Target, alkyl hydroperoxide reductase subunit C from Palleronia: MRGDNRAFGERSVADEDAVPCVRVTDLFPDLWAESTQGSVELHDWAQGSYSIFFTHPSSYSPTAEVELVDLARHKDDFDALGCKVMGMSQSDPLTERMWIQELSEKHGLAIPFPIISDEDGRIAAICGLREQNEALDRPVAKTFILGPDLRIRAVQEYIHPVPRSAAELLRIVGLLKSARI

Starting design, a 73-residue minibinder: DIEALLRILKDNIPDLSPKDKQIFFFLKSIYREVKARIDRNGGPSDQDRDILARIRDFLERIFERLQERRQQQ

Predicted starting complex, target first:
């Protein structure tokens, strides 16, 4: 007798309750989100280029301000590598657009990256951020470096208030391109 | 209050700097979107109120710069 309804609730990577595996070599999950530059689908946006997907906890974070300005000052360097940059936070889309405009005025430079809004925390959960943020009661900042095939080449994780470095990201992407990885 | 600032600045667009013209139209666009979201949701959220306060502050800074430019003319 072999009626096995448990096959439908089988514990696999595809299980909706499982924390997705977002490690080096994994295909980064596709997503649709509102961004500071309009709606975006990650795979469509990133395919064919090296890309950086970086998270920050919210708009108006002082550490994220330092990081966004650092990234923006290196825009030409990222362009020279053919590397795209996208941010994410859990702030709503209008709050993010206001923040980007305020940063641009304050620092006298454009912030040229789309920043997606993950208000419901679904993307953060996929990225494993929700669980990590609770471990030390401090925000964790994650960065994924994706190859042109959308597979993860590197993951950085920093605890606030340690700021990420645009120069380090450029170093990594440059080495990856050089090695044709 | 935001409506009044928007009207004043709209009537004085030629006297705004190129940067302030760009910021003015950006703020007007965000203001419209926030108002639409408030209407859809049946009232403002805390995020909506914060955005509106920031829009007002930004418009006031533009208005102050407009008055400074007029004094220098």

The site centres on a helical stretch of the target carrying Leu94, Thr95, Arg97, Met98, Gln101, Glu102 and Glu105, with Tyr60 and Asp92 in loops nearby. The binder meets it with its second and third helices. Binder residues Phe26, Leu27, Ile30, Ile51, Ile55 and Phe58 form a nonpolar face over the area around target Met98. At the rim, salt bridges join binder Glu33 to Arg97, Arg37 to Asp92, Arg54 to Glu102, and Arg61 and Arg65 to Glu105.

All structures and binding outcomes here come from computation, not from experiment. Each mutant is built on, and compared with, the working design, meaning the best so far. Mutations are always in the binder.

## Mutant 1: positions 37, 51 and 54

Arg37 to Glu, Ile51 to Phe and Arg54 to Tyr give a much poorer predicted binder. The complex cannot be modelled with confidence, so only the old contacts offer clues. Both arginines paired with target acids, and Glu37 would put a like charge beside Asp92. A phenyl ring may also be too bulky where Ile51 lay against target Leu94 and Thr95.

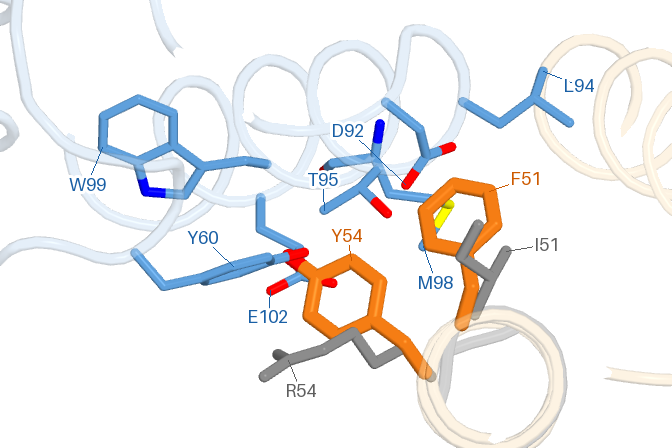
Arg54 to Tyr and Ile51 to Phe, overlaid on the earlier pose near target Tyr60, Leu94, Thr95 and Glu102, with old side chains gray, new ones orange and target residues blue. Throughout, dashed lines are the polar contacts of just the one model drawn; the text goes by what most predictions agree on, which may be fewer bonds.

## Mutant 2: positions 37 and 47

With Arg37 to Gly and Gln47 to Arg, the ranking is essentially unchanged. Gly37 gives up the salt bridge to target Asp92, but Arg47 forms one, where the glutamine only grazed Asp92 and Thr95. Binder Ile51 also slips off Thr95. The new bridge plausibly offsets the old, suggesting that either helix can supply Asp92 with a partner. The starting design stays.

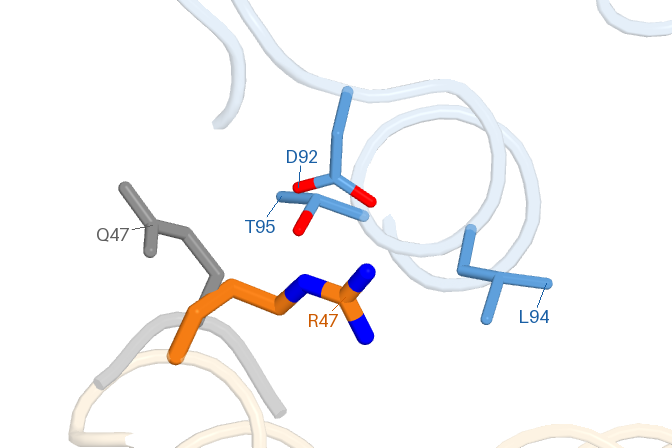
Gln47 to Arg, beside target Asp92, Leu94 and Thr95.

## Mutant 3: positions 19 and 47

The pairing of Lys19 to Trp with Gln47 to Glu ranks worse, and no reliable pose emerges. Lys19 only brushed target Glu105, but tryptophan removes a positive charge from that acidic edge. Glu47 would bring a negative charge close to target Asp92, so repulsion may contribute.

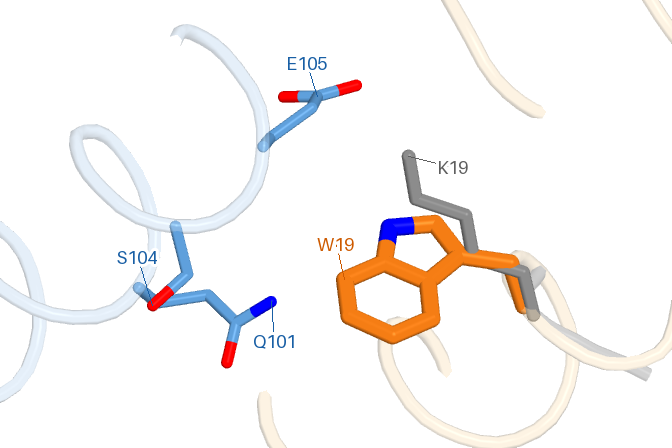
Lys19 to Trp, overlaid on the earlier pose near target Gln101, Ser104 and Glu105.

## Mutant 4: positions 19 and 37

The modelled interaction gets far weaker with Lys19 to Asp and Arg37 to Leu. The binder's placement is again uncertain. Asp19 would face target Glu105 with the same charge, and Leu37 cannot bridge to Asp92. Unlike in mutant 2, no new arginine makes up for that loss.

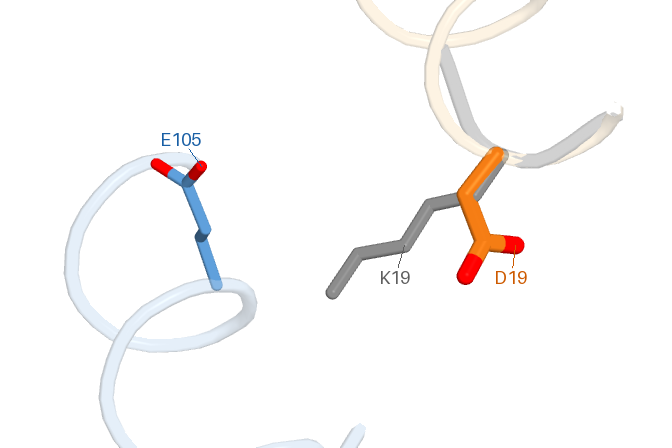
Lys19 to Asp, overlaid on the earlier pose beside target Glu105.

## Mutant 5: positions 26 and 58

Changing Phe26 to Tyr and Phe58 to Arg is expected to make a much weaker binder, and leaves no dependable pose. Phe26 covered target Arg97, Met98 and Gln101, while Phe58 lay along Gln101, Glu102 and Glu105. Arginine might seem suited to those glutamates, but both mutations add polar groups to a packed surface, where shedding water could be costly.

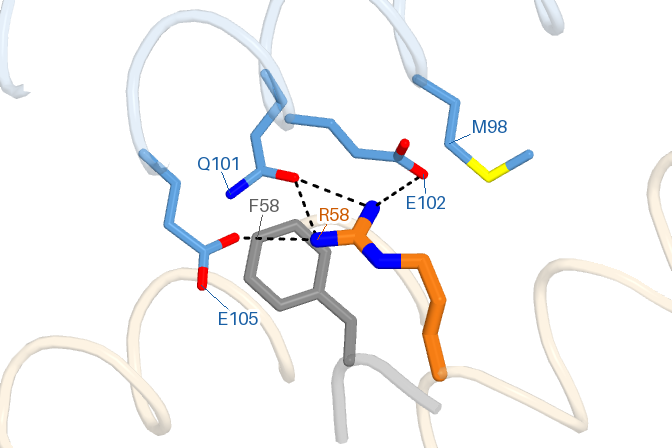
Phe58 to Arg, with target Met98, Gln101, Glu102 and Glu105.

## Mutant 6: positions 23, 51 and 58

Ile23 to Leu, Ile51 to Leu and Phe58 to Met together yield a better predicted binder. Leu23 rests on target Gln101 and Glu105, where isoleucine scarcely reached Gln101. Leu51 keeps Leu94 and Thr95 and adds Met98. Met58 trades Gln101 for Met98 while staying against Glu102 and Glu105.

The gain comes although binder Ile30 leaves Met98 and Arg61 and Arg65 lose their bridges to Glu105. A closer nonpolar fit may outweigh those exposed ion pairs, though no single mutation can be credited. This becomes the working design. In it, binder Lys19 bridges to Glu105, Gln47 hydrogen-bonds to Asp92, and Arg54 also touches Met98.

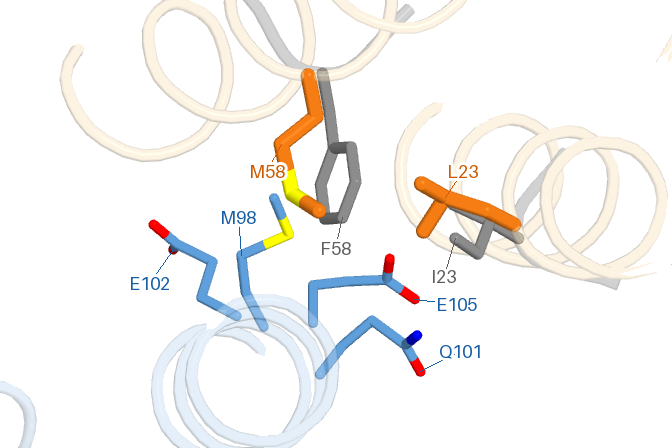
Phe58 to Met and Ile23 to Leu, against target Met98, Gln101, Glu102 and Glu105.

## Mutant 7: positions 30 and 33

A mutant carrying Ile30 to Met and Glu33 to Arg ranks far worse, with no trustworthy pose. Ile30 sat against target Arg97, and Glu33 formed a salt bridge with it while leaning on Leu94. The charge reversal is the likelier culprit, since it would set arginine against arginine, but the methionine's effect cannot be separated.

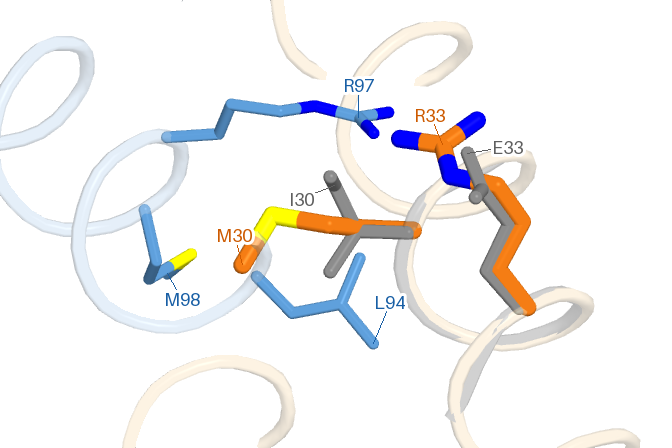
Glu33 to Arg and Ile30 to Met, overlaid on the earlier pose near target Leu94, Arg97 and Met98.

## Mutant 8: positions 51 and 54

Leu51 to Ala with Arg54 to Trp is a far poorer predicted binder, and its position on the target is unresolved. Alanine is probably too short to cover target Leu94, Thr95 and Met98 as leucine did. Tryptophan offers surface for Tyr60 and Met98, but lacks the charge that paired Arg54 with Glu102.

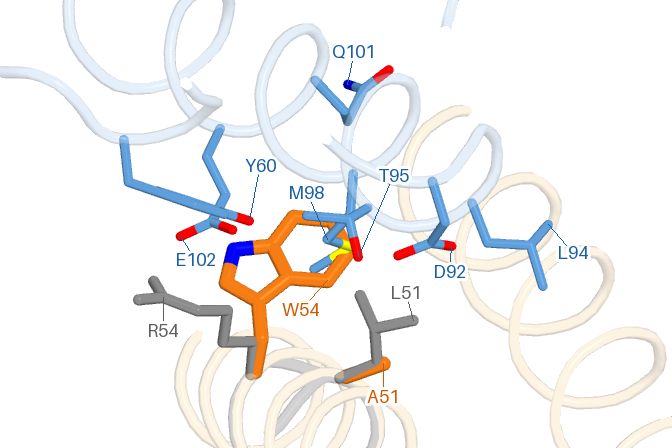
Arg54 to Trp and Leu51 to Ala, overlaid on the earlier pose near target Tyr60, Leu94, Thr95, Met98 and Glu102.

## Mutant 9: positions 23 and 54

After Leu23 to Ile and Arg54 to Pro, the modelled interaction is much weaker and the pose unreliable. Reverting position 23 may undo its packing on target Gln101 and Glu105. Proline probably does more harm: it cannot pair with Glu102 and, lacking a backbone NH, tends to distort a helix.

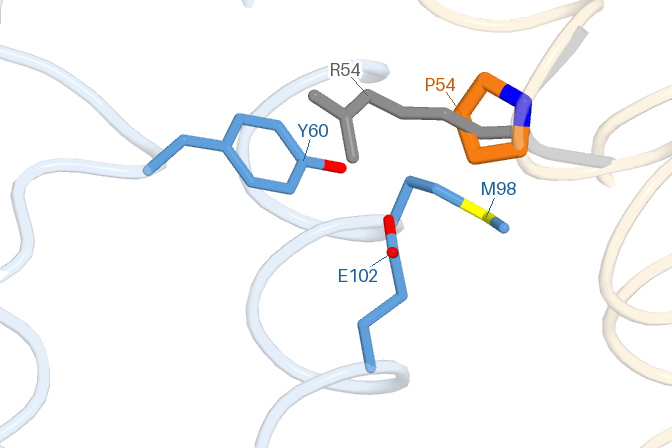
Arg54 to Pro, overlaid on the earlier pose near target Tyr60, Met98 and Glu102.

## Mutant 10: positions 19 and 27

Lys19 to Pro plus Leu27 to Glu ranks worse. The binder adopts a different pose, in which Pro19 just grazes target Arg122 and Glu27 has no lasting contact. Previously, Lys19 paired with Glu105 and Leu27 lay on Met98. Losing that bridge and putting a charge against methionine could both disfavor the original arrangement.

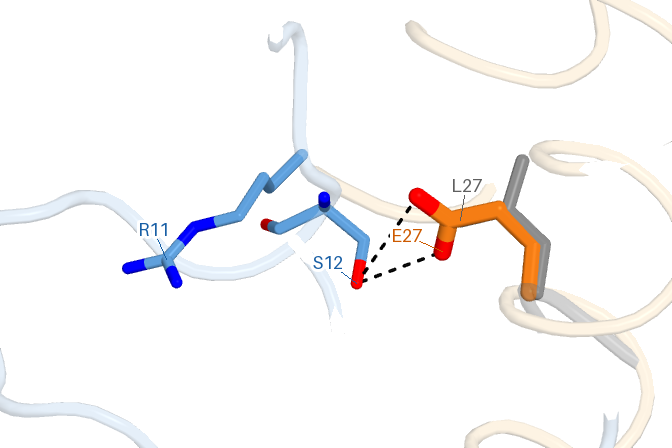
Leu27 to Glu, with the old binder overlaid on the new pose, near target Arg11 and Ser12.

## Mutant 11: positions 47 and 63

With Gln47 to Val and Phe63 to Leu, the design is expected to be a stronger binder. Val47 loses the hydrogen bond to target Asp92 and only skims Asp92 and Thr95. Position 63 makes no consistent contact before or after. The contacts do not explain the gain, though the hydrogen bond appears dispensable. Both mutations enter the working design.

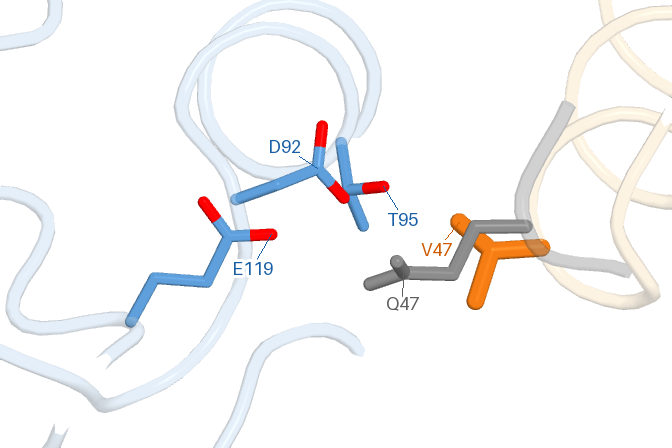
Gln47 to Val, near target Asp92, Thr95 and Glu119.

## Mutant 12: positions 19, 55 and 58

Combining Lys19 to Gln, Ile55 to Phe and Met58 to Tyr makes the modelled interaction far weaker. Gln19 loses the bridge to target Glu105, and Tyr58 keeps Met98 and Glu102 but also lets go of Glu105. Phe55 still lies on Met98. Elsewhere, binder Val34 gains Leu94 and Phe26 loses Arg97. The larger rings may shift the helices, and the weakened hold on Glu105 probably adds to the cost.

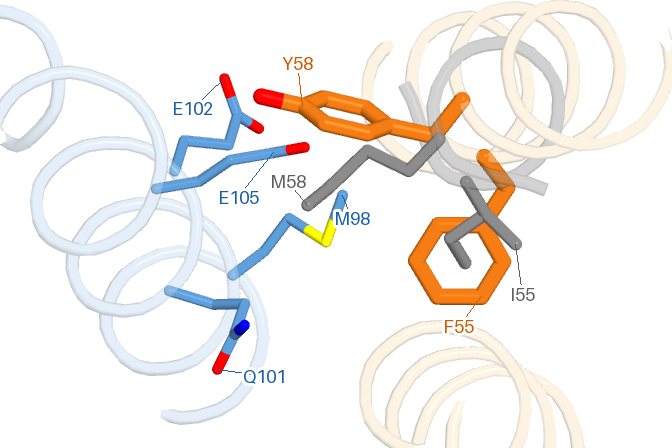
Met58 to Tyr and Ile55 to Phe, against target Met98, Gln101, Glu102 and Glu105.

## Mutant 13: positions 50 and 57

Asp50 to Ala together with Asp57 to Asn ranks better. Neither position holds a contact with the target in either design, so any explanation is indirect. Removing negative charges may ease the approach to a largely acidic site, and alanine favors a helix more than aspartate does. Both are carried forward.

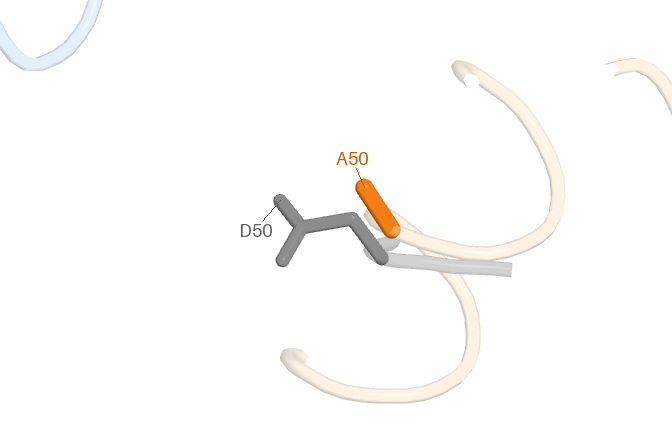
Asp50 to Ala, with no target residue close enough to be drawn.

## Mutant 14: positions 22 and 59

The mutations Gln22 to Ala and Leu59 to Ala produce a better predicted binder. Neither position engages the target, before or after. However, binder Ile30 now reaches target Leu94 and Met98, and Val34 settles on Leu94. The smaller side chains may let the helices sit slightly differently and cover that nonpolar patch more fully. This becomes the working design.

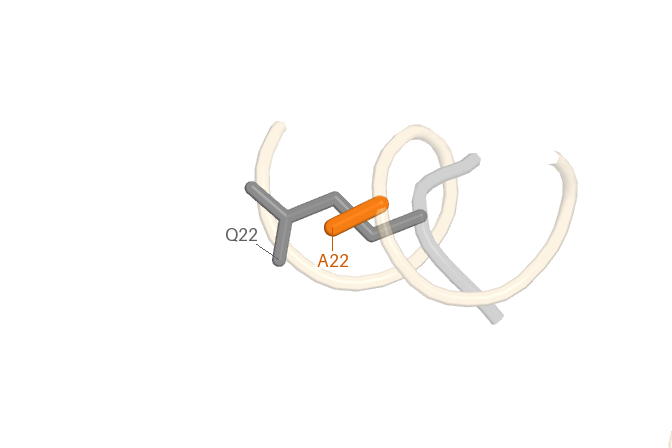
Gln22 to Ala, with no target residue near enough to be shown.

## Mutant 15: positions 33 and 54

Glu33 to Phe and Arg54 to Tyr leave a design expected to be a much weaker binder. The salt bridges to target Arg97 and Glu102 vanish, and the pose changes. Phe33 now lies on target Asp17, Ala18, Val19 and Pro20. Tyr54 rests on Asp30, Arg122 and Ile126 and hydrogen-bonds to the Asp30 backbone. The lost charge pairs may have helped hold the binder at its original site.

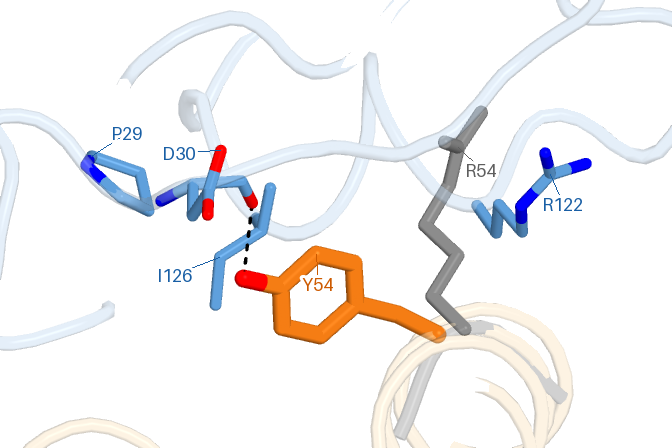
Arg54 to Tyr, with the old binder overlaid on the new pose, near target Pro29, Asp30, Arg122 and Ile126.

## The final design

The best design overall is mutant 14, which also carries the mutations of mutants 6, 11 and 13. It ranks far better than the start, and its interface is predicted with confidence.

Final sequence: DIEALLRILKDNIPDLSPKDKALFFFLKSIYREVKARIDRNGGPSDVDRALLARIRNMAERILERLQERRQQQ

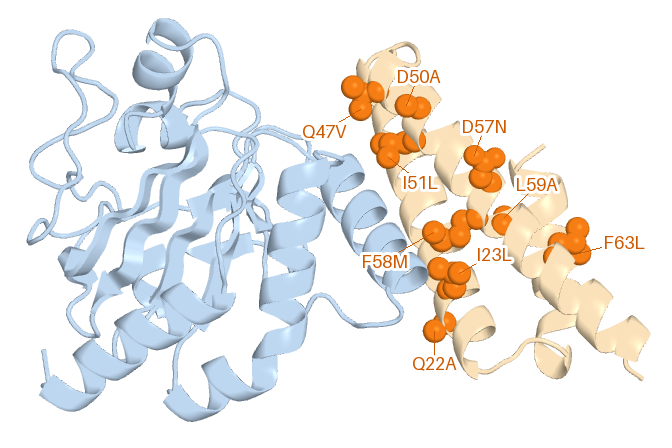
The whole final complex, with the target pale blue, the binder pale orange and side chains that differ from the start as orange spheres.

## What this target wants

The predictions favor a nonpolar face centred on target Met98, supplied by binder Phe26, Leu27, Ile30, Leu51, Ile55 and Met58. Ile30, Val34 and Leu51 cover target Leu94, while Leu23 extends the packing to Gln101 and Glu105. Apart from Phe26, medium-sized, nonaromatic side chains do best here.

Around that face, they favor complementary charges: binder Lys19 for target Glu105, Arg54 for Glu102, Glu33 for Arg97, and Arg37 for Asp92, a role that arginine at 47 may be able to take over. Every mutant replacing Lys19, Glu33 or Arg54 ranks worse, though always with other mutations present. Outside the interface, fewer acidic residues and some smaller side chains accompany predicted gains.

Since the mutations come in groups, the warnings are inferences too. The models argue against like charges facing Asp92, Arg97 or Glu105, charged groups in the nonpolar face, aromatic rings at 51, 54, 55 or 58, a very short side chain at 51, and proline in the contacting helices.